Substitutions in a minibinder against a SWIM-type domain-containing protein

The target was a SWIM-type domain-containing protein from Paenibacillaceae.

Target sequence: MAFYNDYPKYVPVAEKRRKAEKAVEKLRKGNSDIAPVRITGRTVARTWWGKSWCDNLERYADYANRIDRGRSYVRHGAVLDLRLAAGRIAALVQGSASKPYKVEVAIDPLAPGIWQEMVQACAGKIDSLQELAAGKLPAALSELFTMKGKGLFPSPKEIRFSCSCPDGASMCKHVAAVLYGIGARLDDDSALFFTMRNVKMADLVASTIAEKSKDMMTKADGAASGSGRRSRRVLADADLSGKFGIAIDSGDGDGRGRGAANGDGGVT

Starting minibinder sequence: MSLEKRIELIELIIKTIQEEIDKLQKRAREIAENPHSGSDEEAKVIAARIRFLKELKREFEEELREVKEEFEKEKRRQ

Here is the predicted structure of the unmutated complex.
């Protein structure tokens, strides 16, 4: 008589999470930098970019039959450690064995042409700088993240992975869990997108400021009335920027700060 | 994004704004000292750009103070 008739015992979600917490504590004895993925709600990700990452994974036919098993794993805390550096992710995933499985993911750098589109989408948009300062990805990039073929989030051919588990499948549930875990991590640290695709947030910032400065020139050209003006007098007006004297109502910053931008710093 | 990383990014934004202001101020001095090197319209545009960038810098300086205060508060709670 086969022993495969035993039905696995139901394990409540809270118990699975406690087991994962114990596993994390054990790992931290050997390495204090262990960084588990924690899911606190019904969905893996809460932010639009974390959600878009997860939706993007689910859209590719290459992953369609495999990725859903990893979703349960990540939600139950099985990703005990997930750390990311320049296009590489190293993770530890709790599976059936007592020792966690080692998962590695490598992601191609962002293609230069796609990078240029990203830079142009944010160029001259001060809102993008404010979003970055608040720990968010710029909304100006939202369509580029989700468009198939645009390439902000990596396609399957841009992703390579391995797992130490004995599963012979091309993608196991442990790799799938790590891919979902990246989405959850992006919720908490949006700058990781830049690290993951090996691009510098600083370059985006510089381009945005430079392009905004150029845009001001275009608008001022339309304002000139054309009578002879002395350059020194115009420069004196610029140096007396407070001559319009209007303290712009800065109020308390309400998350945008743009209304406060016209006031002095004493109100924020 | 960690508060420490936010501080670094806001400091980078402020520095980048100041570098643009410095370029514009240098150009404004060149026009004032040598009027045929630029035009009245260019000088007027430079003035508007400097005013805007100074206001923008002030906004991020206030954000920086707020994030630094929150970072110190979290360190004490830790």
């Amino acid at each position: 008589m086969a022993f495969y008739n035993d039905y696995p015992k139901y394990v409540p979600v809270a118990e699975k999470r406690r087991k994962a917490e114990k596993a994390v504590e054990k790992l931290r004895k050997g390495n204090s930098d262990i960084a588990p993925v924690r899911i606190t709600g019904r969905t893996v990700a809460r932010t639009w970019w974390g959600k878009s990452w997860c939706d993007n994974l689910e859209r590719y036919a290459d992953y369609a039959n495999r990725i859903d098993r990893g979703r349960s794993y990540v939600r139950h805390g099985a990703v005990l450690d997930l750390r990311l550096a320049a296009g590489r992710i190293a993770a530890l995933v709790q599976g059936s064995a007592s020792k966690p499985y080692k998962v590695e993911v490598a992601i191609d750098p962002l293609a230069p042409g796609i990078w240029q589109e990203m830079v142009q989408a944010c160029a001259g948009k001060i809102d993008s700088l404010q979003e970055l300062a608040a720990g968010k990805l710029p909304a100006a990039l939202s369509e580029l993240f989700t468009m198939k073929g645009k390439g902000l989030f990596p396609s399957p051919k841009e992703i390579r992975f391995s797992c130490s588990c004995p599963d012979g499948a091309s993608m196991c549930k442990h790799v799938a869990a790590v891919l979902y875990g990246i989405g959850a991590r992006l919720d908490d640290d949006s700058a990781l997108f830049f690290t993951m695709r090996n691009v510098k947030m600083a370059d985006l910032v510089a381009s945005t400021i430079a392009e905004k400065s150029k845009d001001m020139m275009t608008k001022a050209d339309g304002a000139a009335s054309g009578s002879g003006r002395r350059s020194r007098r115009v420069l004196a007006d610029a140096d007396l920027s407070g001559k319009f004297g209007i303290a712009i109502d800065s109020g308390d910053g309400d998350g945008r700060g743009r209304g406060a931008a016209n006031g002095d710093g004493g109100v924020t | 994004m960690s508060l420490e990383k936010r501080i670094e990014l806001i400091e980078l934004i402020i520095k980048t704004i100041q570098e643009e202001i410095d370029k514009l101020q240098k150009r404004a001095r060149e026009i004032a000292e040598n009027p045929h090197s630029g035009s009245d319209e260019e000088a007027k545009v430079i003035a508007a750009r400097i005013r805007f960038l100074k206001e923008l810098k002030r906004e991020f300086e206030e954000e920086l103070r707020e994030v630094k205060e929150e970072f110190e508060k979290e360190k004490r709670r830790q």

All structures and binding effects were predicted by computation, and none was measured experimentally.

Step 1 combined Glu55Thr, Glu59Asn and Phe60Asn in the binder's second helix. Neither glutamate had a persistent target contact, whereas Phe60 lay against target Leu129, Gln130 and Ala133. The variant was predicted to bind worse than the starting design, which remained the reference (the best design so far). Thr55 and Asn59 made no lasting contacts, Asn60 only grazed target Ala133, and the pose shifted. Binder Leu56 lost target Ile126, while binder Leu12 gained target Met201. Removing an aromatic ring from a largely nonpolar patch was the likeliest cause, although Phe60Asn was not tested alone.

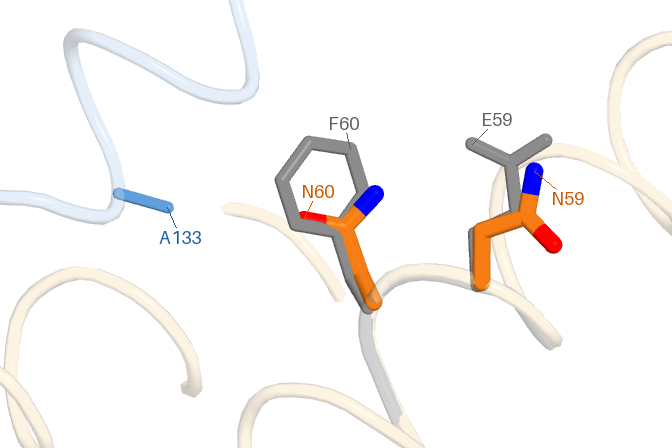
Glu59Asn and Phe60Asn are shown with target Ala133, with old side chains in gray, new ones in orange and the target in blue. Only one of the repeated predictions is pictured each time, with dashes for its possible hydrogen bonds; the text counts only contacts that most of the models share.

Step 2 introduced Glu20Arg in the first helix and Asp40Glu and Leu53Phe in the second. Glu20 had rested on target Ile209, Asp40 had hydrogen-bonded to target Ser231, and Leu53 had brushed target Ser213. Predicted affinity increased, and this design became the reference. In an altered pose, Arg20 reached target Ile209, Ala210 and Ser213, Phe53 covered target Ile209, Lys212 and Ser213, and Glu40 had no stable partner. The long arginine and broad aromatic ring plausibly covered this target helix more fully, but the contributions of the substitutions could not be separated.

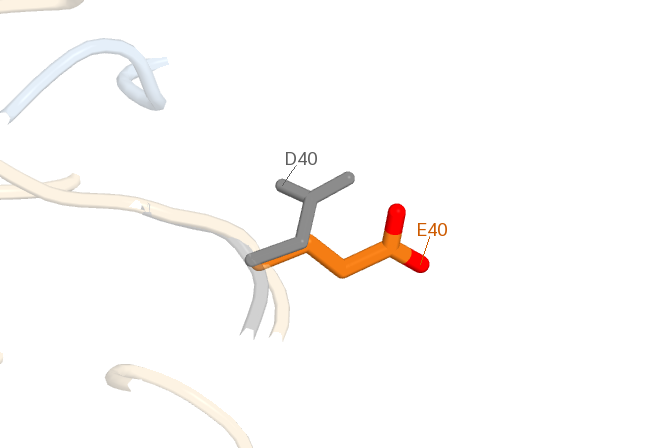
Asp40Glu is shown, with no target residue close enough to be drawn.

Step 3 made Ser2Asn in the binder's N-terminal loop, where serine lightly touched target Asp188. The substitution was predicted to be neutral and was not kept. Asparagine made the same marginal contact, suggesting that neither polar side chain contributed much.

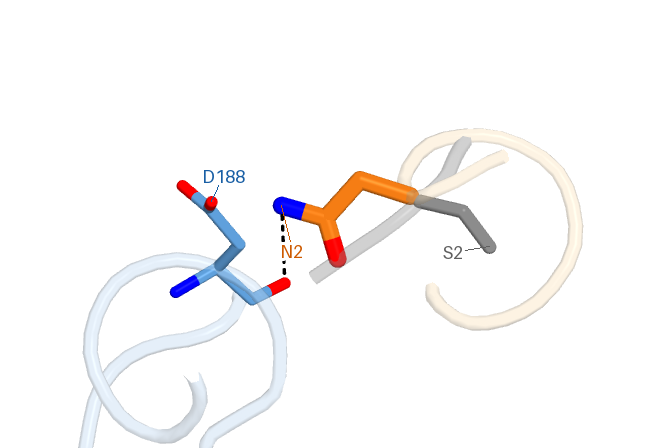
Ser2Asn is shown with target Asp188.

In step 4, Arg58Gln replaced a second-helix residue with no persistent target contact. Predicted affinity was about the same, and the reference stood. Glutamine also found no partner, so the charge here probably mattered little to the interface.

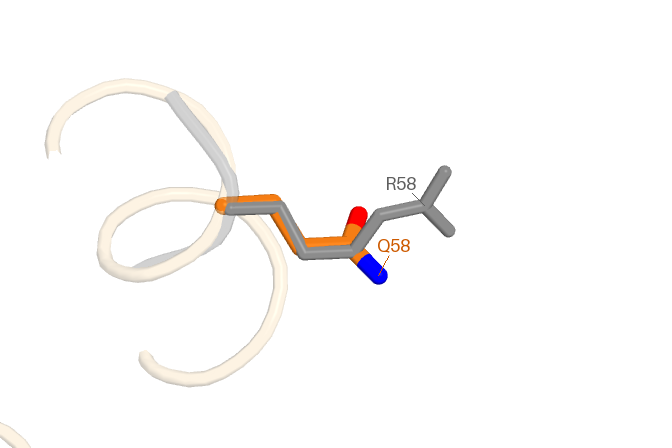
Arg58Gln is shown, with no target residue within drawing distance.

Step 5 tested Arg51Ala at another second-helix position lacking a stable target contact. The variant was predicted to bind about as well as the reference and was set aside. Alanine only grazed target Asp252, and the long arginine side chain appeared dispensable.

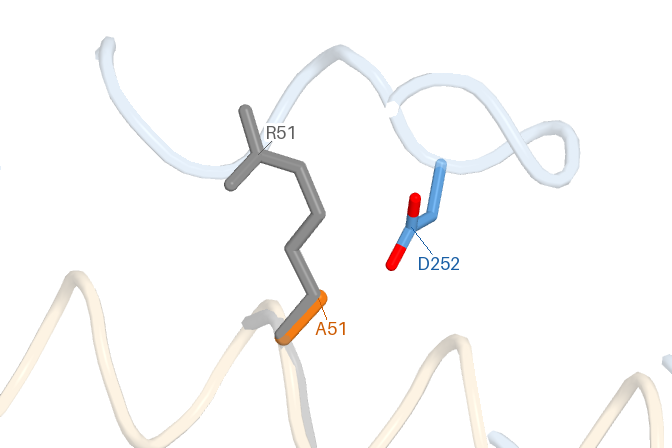
Arg51Ala is shown with target Asp252.

Step 6, Glu63Asp, shortened a second-helix side chain that skimmed target Ala133 and Ala134. Predicted affinity hardly changed, so Glu63 stayed. Aspartate kept the charge but lost those contacts, which were presumably too slight to matter.

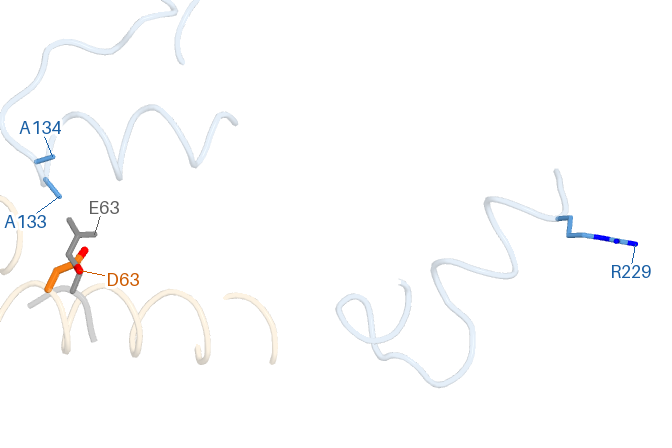
Glu63Asp is shown with target Ala133, Ala134 and Arg229.

Step 7 placed Ala48Met in the second helix, where alanine just reached target Met216. The effect was predicted to be neutral, and the substitution was dropped. Methionine did settle against Met216, but the cost of ordering a flexible side chain may have offset the added nonpolar contact.

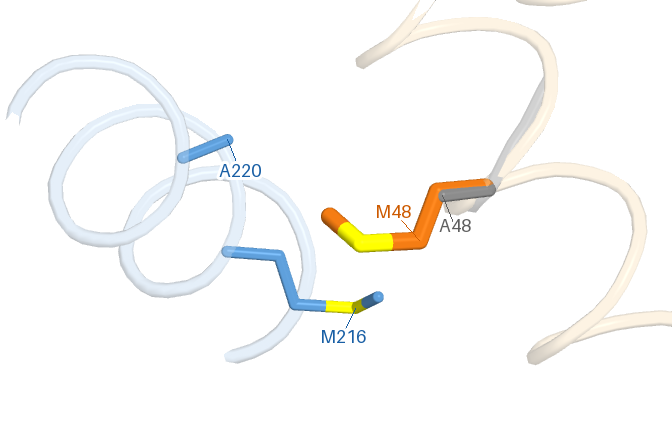
Ala48Met is shown with target Met216 and Ala220.

Step 8 made Arg49Gln in the second helix. Arg49 had hydrogen-bonded to the backbone and side chain of target Ser213 and lain against Ser213, Met216 and Met217. The variant was predicted to bind better and became the reference. Gln49 preserved the hydrogen bonds and the packing against target Ser213 and Met216, but lost Met217. The contacts alone did not explain the gain. One possibility is that a neutral amide supplied the same bonds while being easier to bury beside methionine than a charged group.

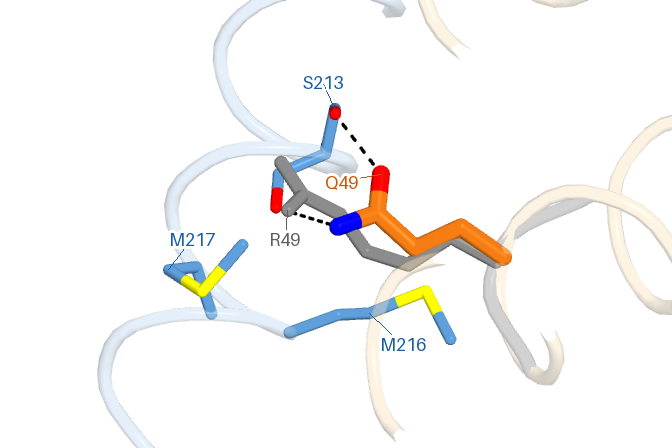
Arg49Gln is shown with target Ser213, Met216 and Met217.

In step 9, Ile17Leu altered a first-helix residue resting on target Ile209. Predicted affinity was essentially unchanged, and Ile17 was retained. Leucine met the same partner, suggesting that either aliphatic shape suited this site.

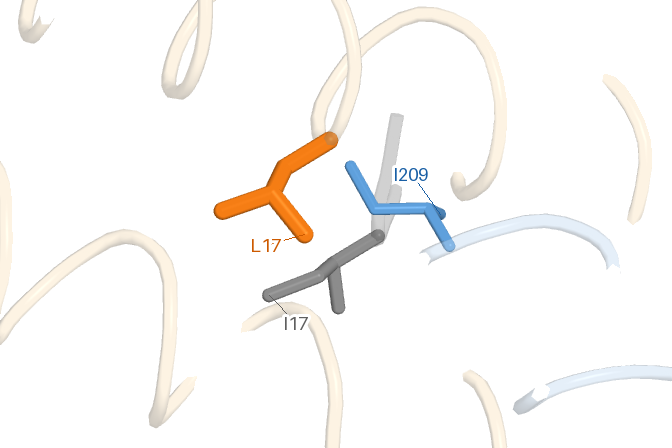
Ile17Leu is shown with target Ile209.

Step 10 tested Leu9Ile in the first helix, where leucine sat against target Leu132 and Met201. The substitution was predicted to be beneficial and was carried into the reference. Ile9 kept both partners. As the pose shifted, binder Ile13 gained packing against target Leu129 and Ala133, while binder Gln49 lost its packing against target Ser213. Branching closer to the backbone may have seated the helix better on this nonpolar surface.

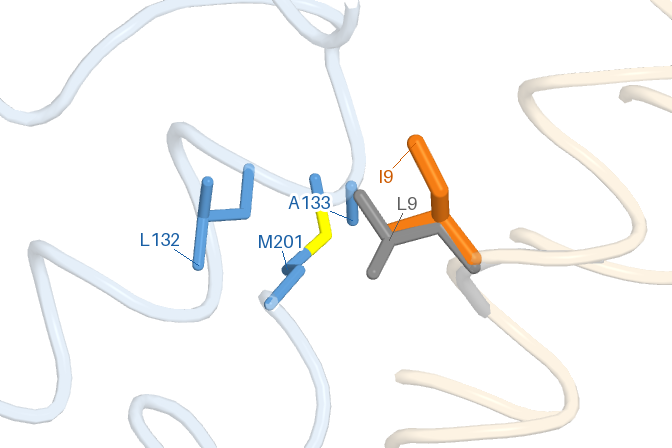
Leu9Ile is shown with target Leu132, Ala133 and Met201.

Step 11, Glu61Asp, changed a second-helix residue that had no lasting target contact. Predicted affinity stayed level, and the reference was kept. Aspartate likewise had no steady partner, which probably explained the result. A new contact between binder Leu12 and target Met201 brought no evident benefit.

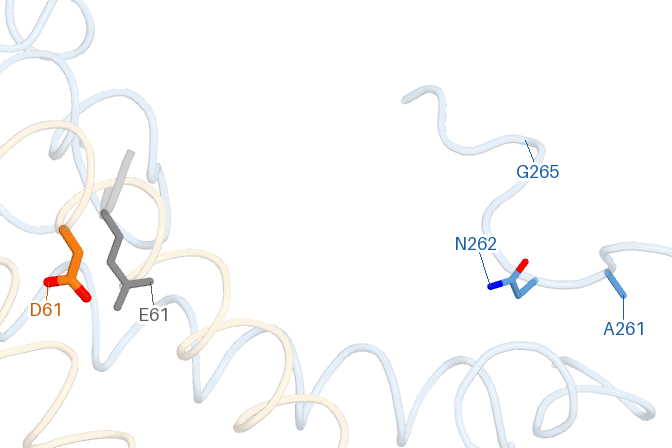
Glu61Asp is shown with target Ala261, Asn262 and Gly265.

In step 12, Phe53Trp enlarged the second-helix ring that covered target Ile209, Lys212 and Ser213. The variant was predicted to bind comparably, so Phe53 remained. Tryptophan kept these partners and added target Ile126, while binder Ala43 and Gln49 gained packing against target Phe244 and Ser213, respectively. However, binder Ile13 lost target Leu129 and binder Arg20 lost target Ala210. The larger ring seemed to redistribute contacts without improving the overall fit.

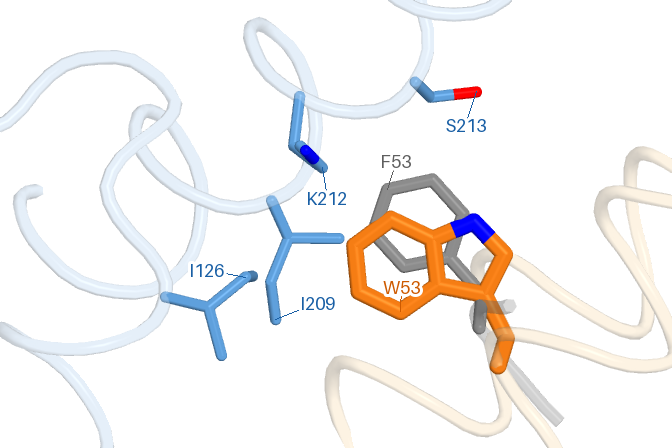
Phe53Trp is shown with target Ile126, Ile209, Lys212 and Ser213.

Step 13 made Thr16Ala in the first helix, where threonine lay against target Val205, Ala206 and Ile209. The substitution was predicted to be neutral and was not adopted. Alanine only brushed Val205 and Ile209, and binder Ile13 lost target Leu129. Binder Leu12 gained target Val205, which may have compensated.

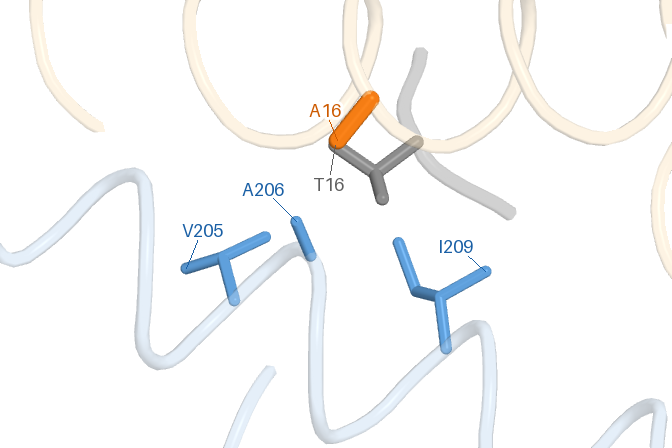
Thr16Ala is shown with target Val205, Ala206 and Ile209.

Step 14 introduced Ala28Leu at a first-helix position in faint contact with target Leu240. Predicted affinity was similar to that of the reference, which was retained. Leucine formed no stable contact, so its added bulk apparently went unused. Binder Leu12 gained target Met201, binder Ile13 lost target Leu129, and binder Gln49 exchanged its hydrogen bond to the backbone of target Ser213 for packing against that residue.

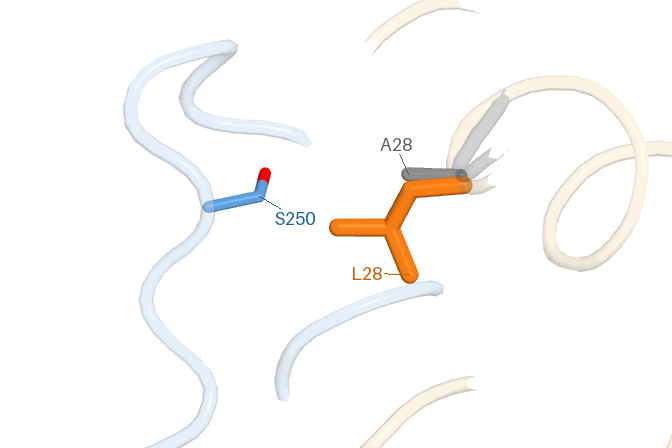
Ala28Leu is shown with target Ser250.

Step 15 combined Glu11Gln in the first helix with Ala43Tyr and Glu61Leu in the second. The glutamates had no persistent target contacts, and Ala43 grazed target Leu235 and Leu240. Together the substitutions were predicted to be neutral, and none was kept. Gln11 and Leu61 found no partners, Tyr43 merely skimmed target Ile248 and Gly259, and binder Leu12 gained target Met201. The tyrosine probably found no pocket to fill.

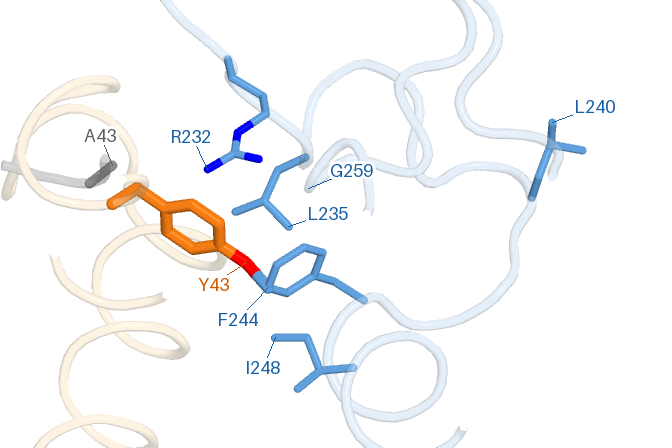
Ala43Tyr is shown with target Arg232, Leu235, Leu240, Phe244, Ile248 and Gly259.

The best design overall was that of step 10, carrying Leu9Ile, Glu20Arg, Asp40Glu, Arg49Gln and Leu53Phe. Its predicted affinity was far higher than that of the starting design, and its interface was modelled with confidence.

Final minibinder sequence: MSLEKRIEIIELIIKTIQERIDKLQKRAREIAENPHSGSEEEAKVIAAQIRFFKELKREFEEELREVKEEFEKEKRRQ

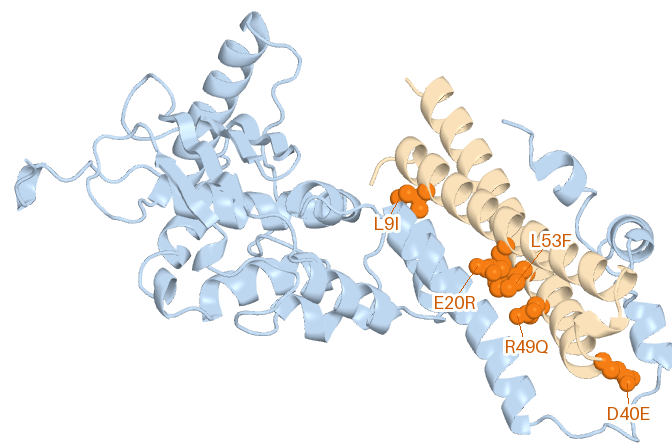
The final complex is shown with the target in pale blue, the binder in pale orange and the side chains that differ from the start as orange spheres.

Overall, the predictions favored nonpolar coverage of the target's helical surfaces at Ile126 to Ala134 and Met201 to Ala220. In the binder's first helix, this came from aliphatic side chains at positions 9, 10, 12, 13 and 17, with isoleucine preferred to leucine at 9 and either accepted at 17. In the second helix it came from Val45, Leu56 and aromatic rings at 52, 53 and 60. Around target Ser213, the predictions favored a neutral hydrogen-bonding glutamine at binder position 49, along with Arg20 and Phe53, whose benefit was seen only jointly with Glu40. Binder Met1 and Arg6 added hydrogen bonds to the backbones of target Asp188 and Ala133, respectively.

The predictions argued against a small polar residue in place of binder Phe60, although that evidence came from a combined substitution. They offered no reward for extra bulk at binder positions 28, 43 or 48, for going beyond phenylalanine at 53, or for the changes tried at the peripheral positions 2, 51, 58, 61 and 63.